Researcher: The target is a GIY-YIG nuclease family protein from Flavobacteriaceae: EHLTVNQRVLGSSPRGGAKSHTSFSVAFLLSSMMHFVYIIYSQKVDQYYIGETEDIENRLLKHNTGFFKNSFTAKTNDWKLFFSISCYNRTQAQKIEKHIKKMKSRKYIQNLKKHPNISKKLLLKY

The starting nanobody, numbered sequentially along its chain, is: DVQLQASGGGSVQAGGSLRLSCVASQNISDFNMAGWYRQVPGSQRERVALIDRFRIRYAGSVEGRFTISRDNAKNSIYLQMNNLKPEDSAVYYCRAFKDSMYWGQGTQVTVSS

The two are predicted to dock like this:
């Protein structure tokens, strides 16, 4: 979910089921598949930024074009994807994002990329 | 820059199979994510399958019929498409996310009834 907070569950048309059961599926297909924690890096300011999104490409474009005018990321336009974690749902992505932010550690961020098991443990824990 | 070259498209009868390949110019073990997208004329590209170090994800319309895989030794990402339906007809694109987004050129898949 959450993808759309109030989406209804939908099946494909071969299911025996009322149409009301199936109206749900259109909203599922694209947005509910994809939740990511992402970490971007800027060489110009030598800083990492952590977020979550359903669409990393769109979000990276917004960071690099100053769409988030009052955000730290609006200071520069050279953000690049450093690392991402495909999450099961938005709640998991938000919890992992919060965890990574609380560590406040460039070393931890670099280790996420070097050691996939750290992310695997986060995916199991949250 | 990452170069991605997709191949394996073609025409097939409904119920048939095709295997798409995407060869990268760089080591795919460095990719944060890779996947396959498709586009029917007049529509936005839609996500079909994604693979990263942790999970594989499919669009609901293809789950159980399509399988994404990767072969790090060959720098290749594959999409095995079984039980094809006319609705699967589209241009298929591979995509990779390393430090930014890279797209391969499309390969046409046409499924006739």
């Amino acid at each position: 979910e959450h993808l759309t907070v109030n989406q209804r569950v939908l099946g494909s048309s071969p299911r025996g089921g009322a149409k009301s059961h199936t109206s749900f599926s259109v909203a599922f297909l694209l947005s509910s598949m994809m939740h990511f924690v992402y970490i971007i890096y800027s060489q110009k300011v030598d800083q990492y930024y952590i977020g979550e999104t359903e669409d990393i490409e769109n979000r990276l474009l917004k960071h690099n074009t100053g769409f988030f005018k009052n955000s730290f990321t609006a200071k520069t336009n050279d953000w690049k994807l450093f690392f991402s974690i495909s999450c099961y749902n938005r709640t998991q992505a938000q919890k992992i994002e919060k965890h990574i932010k609380k560590m406040k550690s460039r070393k931890y961020i670099q280790n996420l990329k070097k050691h996939p098991n750290i992310s695997k443990k986060l995916l199991l824990k949250y | 820059d990452v170069q991605l070259q997709a191949s394996g498209g073609g025409s097939v009868q409904a119920g048939g199979s095709l295997r798409l390949s995407c060869v990268a110019s760089q080591n795919i073990s460095d990719f944060n994510m890779a996947g396959w997208y498709r586009q029917v004329p007049g529509s936005q590209r839609e996500r079909v399958a994604l693979i990263d170090r942790f999970r594989i994800r499919y669009a609901g319309s293809v789950e159980g019929r399509f399988t994404i895989s990767r072969d790090n030794a060959k720098n290749s990402i594959y999409l095995q498409m079984n039980n094809l339906k006319p609705e699967d007809s589209a241009v298929y694109y591979c995509r990779a996310f390393k430090d930014s987004m890279y797209w391969g050129q499309g390969t046409q898949v046409t499924v006739s009834s």

Modeller: Every structure and outcome here is a computed prediction, not a measurement.

Researcher: Binder N32, in CDR1, lies against target L81 and F83 and hydrogen-bonds to the backbone of F82 and S84. Does N to Q at position 32 favour complex formation?

Modeller: It is predicted to disfavour it, and the mutant has no reliable pose. Glutamine keeps the amide but adds a carbon, probably overshooting the backbone of that target strand.

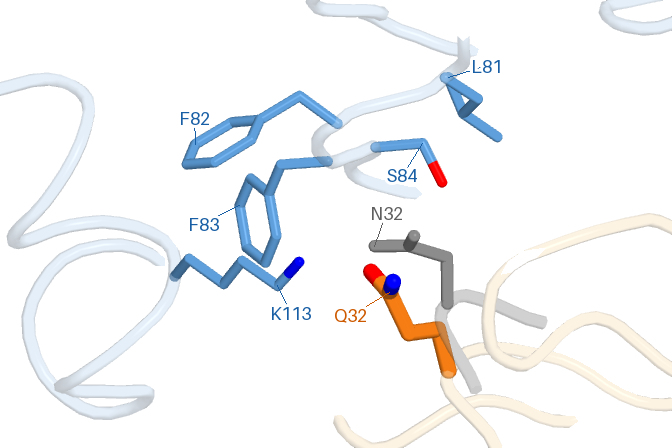
N to Q at position 32 beside target L81, F82, F83 and S84, with the old side chain gray, the new one orange and target residues blue. Here and below, any dashes link polar atoms that lie close in one sampled model; the text follows the consensus of the predictions, so the two can differ.

Researcher: In CDR2, D52 hydrogen-bonds to the backbone of target S86, while R53 grazes target F83 and K120. With D to Y at position 52 and R to K at position 53, is affinity likely to rise or fall?

Modeller: The prediction is a steep fall, with no dependable placement. A bulky ring may not fit where aspartate meets the backbone, though either mutation could be responsible.

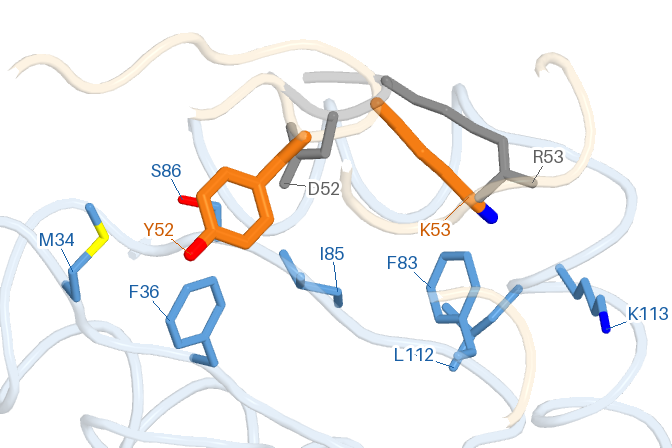
D to Y at position 52 and R to K at position 53, overlaid on the parent's pose near target F83, I85 and S86.

Researcher: Binder R57, also in CDR2, rests on target M34 and hydrogen-bonds to S86 and the C87 backbone. How does R to H at position 57 fare against the parent?

Modeller: It fares better in the prediction and becomes the parent. The binder shifts, and histidine keeps only the contact with target M34. Losing hydrogen bonds doesn't explain a gain; perhaps the compact ring lets the loop settle better.

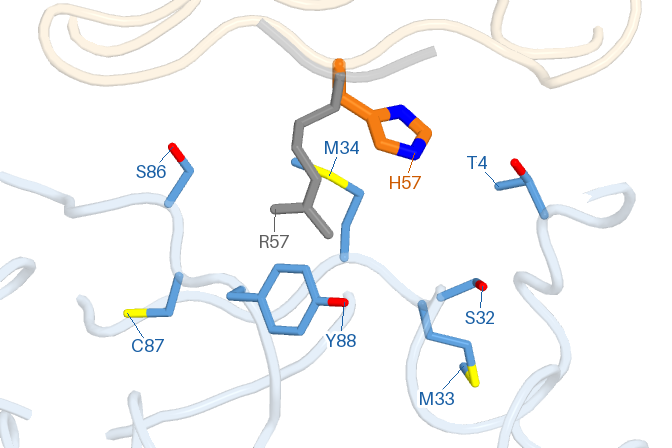
R to H at position 57, with target M34, S86 and C87.

Researcher: N32 still holds the target's strand, and CDR2's F54 nestles among target F83, I85, P116, S119, K120 and L123. Is the complex favoured by N to L at position 32 with F to M at position 54?

Modeller: It is strongly disfavoured in the model, which finds no convincing pose. Leucine's side chain cannot hydrogen-bond, and methionine lacks a broad aromatic face, so both may contribute.

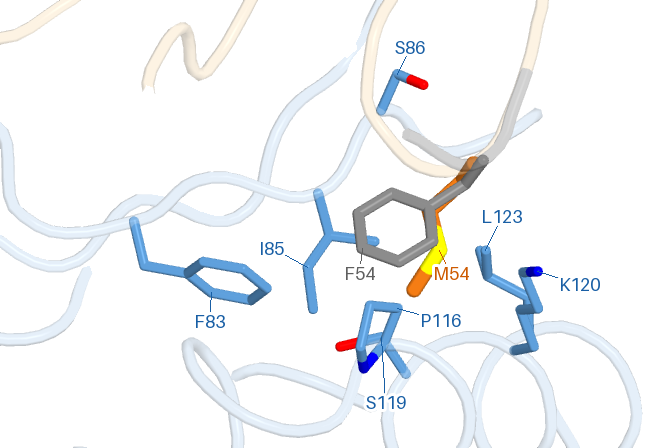
F to M at position 54, overlaid on the parent's pose among target F83, I85, P116 and L123.

Researcher: CDR2's L50 leans on target M34, and R53 skims target F83, P116 and K120. Would L to S at position 50 and R to G at position 53 gain or lose affinity?

Modeller: A large loss is expected, and the pose is uncertain. Serine offers methionine little nonpolar surface and glycine may loosen the loop, but their effects can't be separated.

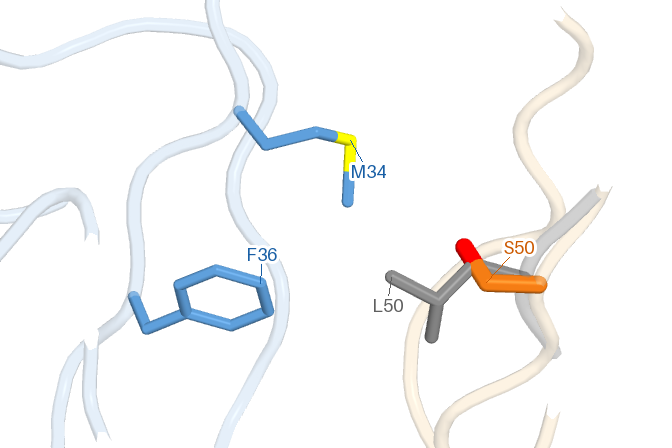
L to S at position 50, overlaid on the parent's pose beside target M34 and F36.

Researcher: Binder M33, in CDR1, touches target F36 and I56. D99, in CDR3, lies along target K80 and pairs backbone to backbone with L81. How do M to Q at position 33 and D to E at position 99 compare with the parent?

Modeller: The mutant is predicted to do better, so both carry forward. In a shifted pose, Q33 touches only target F36, and E99 keeps aspartate's contacts. The longer acid might suit the lysine, but the contacts show no clear cause.

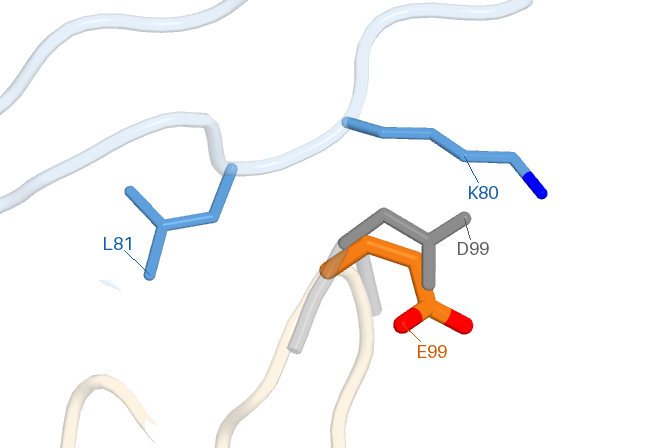
D to E at position 99, with target K80 and L81.

Researcher: R53 brushes target F83 and K120, and CDR3's S100 just reaches target K80. Do R to I at position 53 and S to G at position 100 favour the complex?

Modeller: They are predicted to disfavour it heavily. I53 meets target P116, G100 makes no lasting contact, and binder N32 loses its bond to the target S84 backbone. Even peripheral residues may help hold the loops in shape.

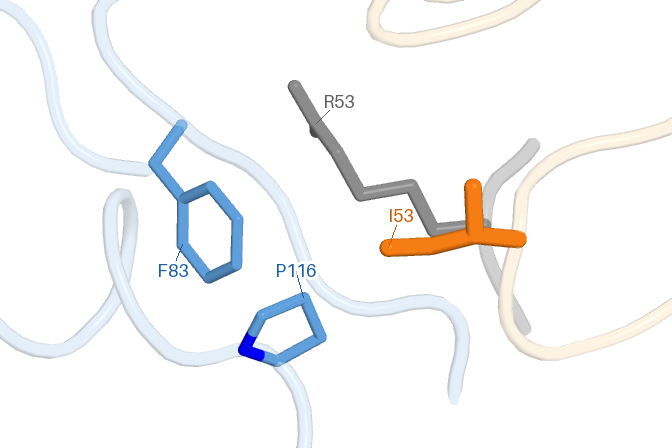
R to I at position 53, with target F83 and P116.

Researcher: N32 bonds to the target S84 backbone, and CDR3's F97 covers target I56, E57, L60 and L81. What happens to affinity with N to Q at position 32 and F to W at position 97?

Modeller: Predicted affinity drops sharply. The binder moves, Q32 bonds to the target F82 backbone instead, W97 misses target L60, and E99 loses its backbone pairing. Q32 has already hurt alone, so tryptophan's share is unclear.

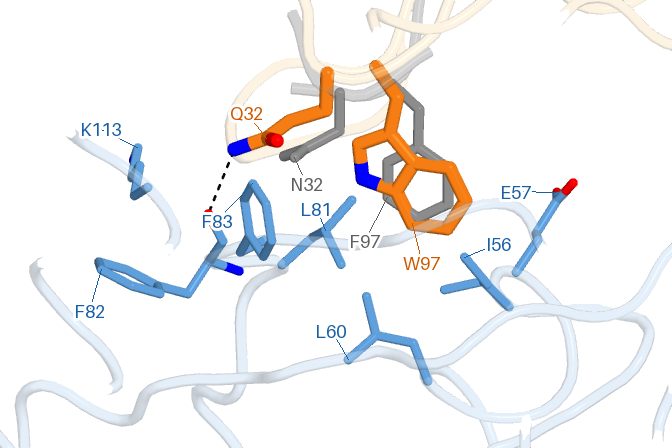
F to W at position 97 and N to Q at position 32, with target I56, E57, L60, L81 and F82.

Researcher: L50 sits on target M34, and D52 now bonds to both the side chain and backbone of target S86. How do L to Q at position 50 and D to A at position 52 fare?

Modeller: Far worse, by prediction. Both new residues make only glancing contact. Binder R55 and H57 pick up bonds to target S86, but the shift pulls F54 off target F83, I85 and S119. The original pair probably helps position that ring.

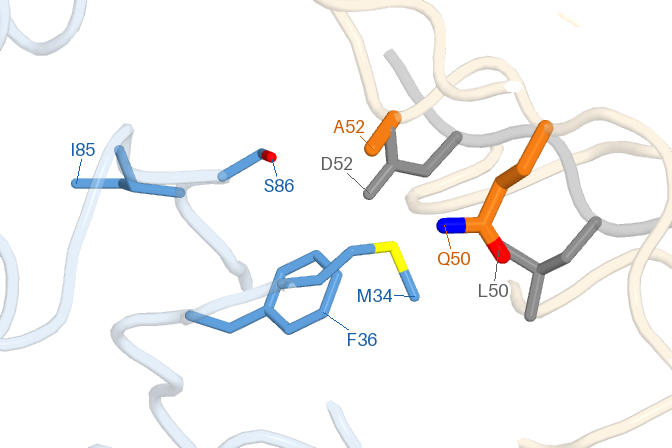
D to A at position 52 and L to Q at position 50, with target M34, F36, I85 and S86.

Researcher: Binder Q33 touches target F36. Is binding favoured or disfavoured by Q to Y at position 33?

Modeller: Disfavoured, in the model. The pose changes, tyrosine reaches target I56 as well as F36, and binder L50 also meets F36. These added contacts don't account for the loss.

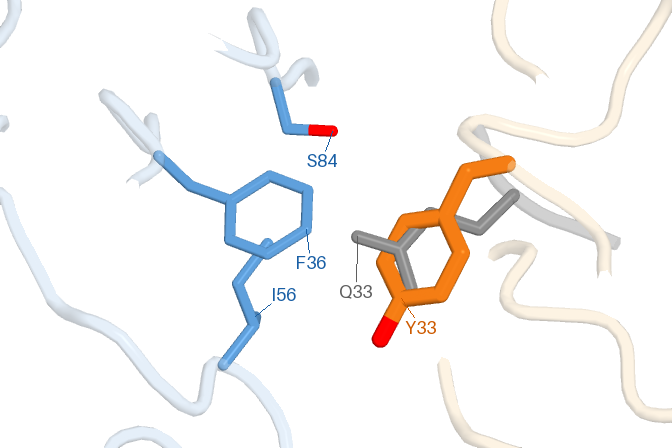
Q to Y at position 33, with target F36, I56 and S84.

Researcher: CDR3's M101 lies against target E57. Is M to F at position 101 likely to gain or lose affinity?

Modeller: It is expected to lose a great deal. F101 still touches target E57, but the binder shifts, F97 loses that contact, and D52 loses its bond to the target S86 backbone. The neighbouring rings may crowd each other.

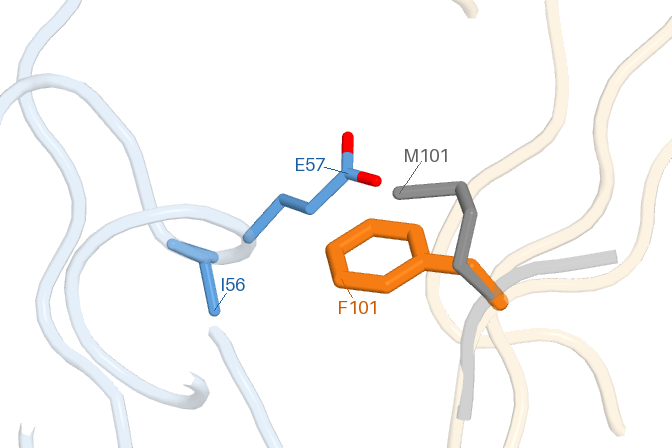
M to F at position 101, with target I56 and E57.

Researcher: F54 fills its site by target F83, I85 and L123. Binder R55 runs along target S86 to Y88, bonding to the C87 backbone. How do F to S at position 54 and R to Y at position 55 compare?

Modeller: Much worse, the model says, with no trustworthy pose. Serine would leave the hydrophobic site largely empty, and tyrosine is unlikely to reproduce arginine's bond. Either could matter.

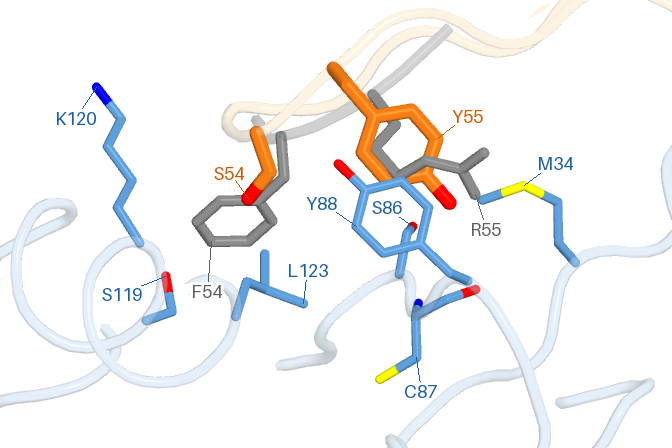
F to S at position 54 and R to Y at position 55, with target S86, C87, Y88 and L123.

Researcher: N32 and D52 hydrogen-bond to target S84 and S86 respectively. Do N to H at position 32 and D to E at position 52 favour complex formation?

Modeller: They are predicted to work strongly against it, leaving the placement unresolved. Both stay polar but grow, which suggests that reach matters along this strand.

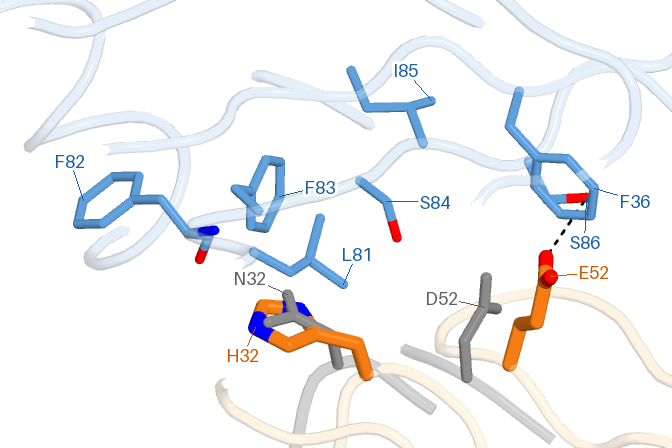
N to H at position 32 and D to E at position 52, along target L81 to S86.

Researcher: Binder H57 rests on target M34. Does going back, H to R at position 57, raise or lower affinity?

Modeller: It lowers predicted affinity greatly. In the altered pose, arginine only skims target M33, M34 and S86, and D52 loses a bond to S86. The long side chain may interfere there, consistent with the earlier preference for histidine.

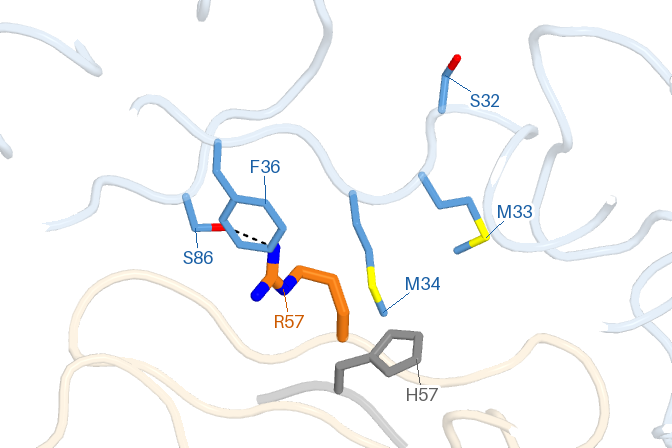
H to R at position 57, with target M33, M34 and S86.

Researcher: F97 covers target I56, E57, L60 and L81, while M101 touches only E57. How does the mutant with F to A at position 97 and M to F at position 101 fare?

Modeller: It is predicted to fare better and becomes the parent. The binder shifts, A97 only grazes target L81, and F101 takes over the whole patch. Framework W103 gains a hydrogen bond to target E57. Since F101 alone does so poorly, alanine probably makes room for its ring.

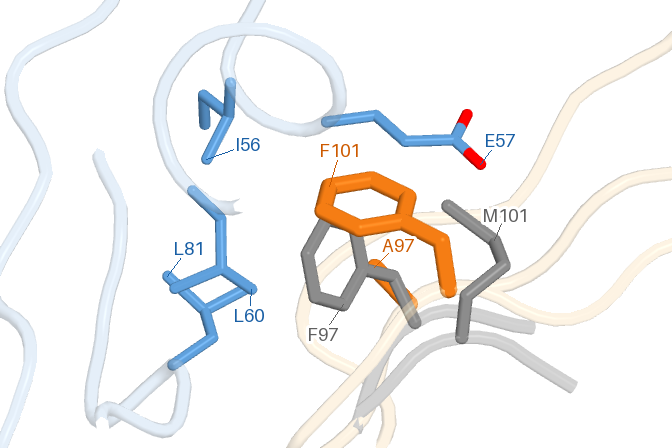
M to F at position 101 and F to A at position 97, with target I56, E57, L60 and L81.

Researcher: D52 bonds to target S86, and E99 lies by target K80, pairing with the L81 backbone. Is the complex favoured by D to L at position 52 and E to F at position 99?

Modeller: It is strongly disfavoured in the prediction. F99 keeps glutamate's contacts, while L52 touches target M34 and S86 without hydrogen bonds. As the pose moves, N32 loses target F83, and F54 loses F83 and I85. Removing aspartate's anchor is a plausible cause, though not isolated.

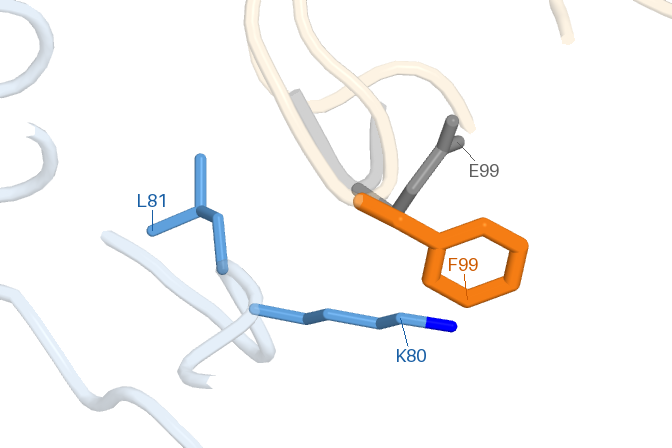
E to F at position 99, with target K80 and L81.

Researcher: R53 now rests on target P116. Would R to N at position 53 gain or lose affinity?

Modeller: Likely neither; predicted affinity holds, and the parent stays. Asparagine only brushes target K120, so arginine's charge and its contact with the proline seem dispensable.

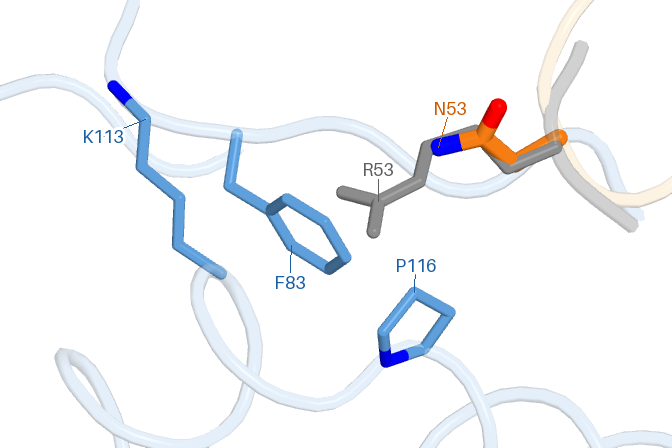
R to N at position 53, with target F83, K113 and P116.

Researcher: Which design is best overall?

Modeller: The current parent, which carries Q33, H57, A97, E99 and F101 and is predicted to bind far better than the start: DVQLQASGGGSVQAGGSLRLSCVASQNISDFNQAGWYRQVPGSQRERVALIDRFRIHYAGSVEGRFTISRDNAKNSIYLQMNNLKPEDSAVYYCRAAKESFYWGQGTQVTVSS

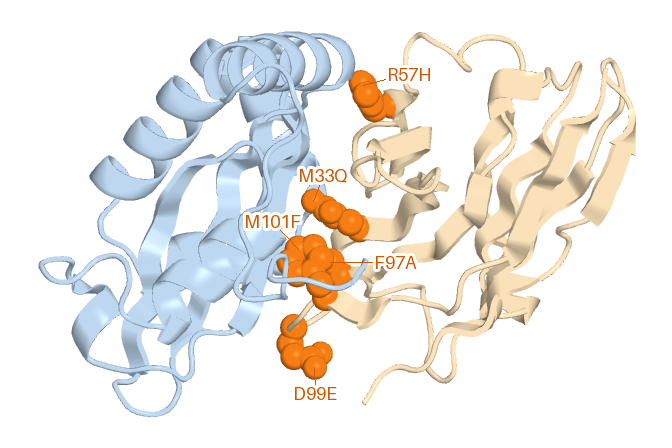
The final complex, with the target pale blue, the binder pale orange and side chains that differ from the start as orange spheres.

Researcher: What does this target want from a binder?

Modeller: The predictions favour a binder that grips the target's strand from K80 to C87. That means short polar side chains at binder N32 and D52, hydrogen bonding from R55, and backbone pairing at position 99, where glutamate also sits beside target K80.

They also favour an aromatic ring on each of two hydrophobic patches. Binder F54 fills the one around target F83, I85 and L123. Binder F101, with a small residue at 97, covers target I56, L60 and L81, while binder R95 forms a salt bridge and W103 a hydrogen bond with nearby E57. Target M34 is met by binder L50, H57 and framework R47.

The predictions argue against lengthening binder position 32, tyrosine at 33, arginine at 57, and phenylalanines at both 97 and 101. Every mutant altering 50, 52, 54 or 55 also does much worse, though each carries a second mutation, so the case for keeping any one of those residues is less certain.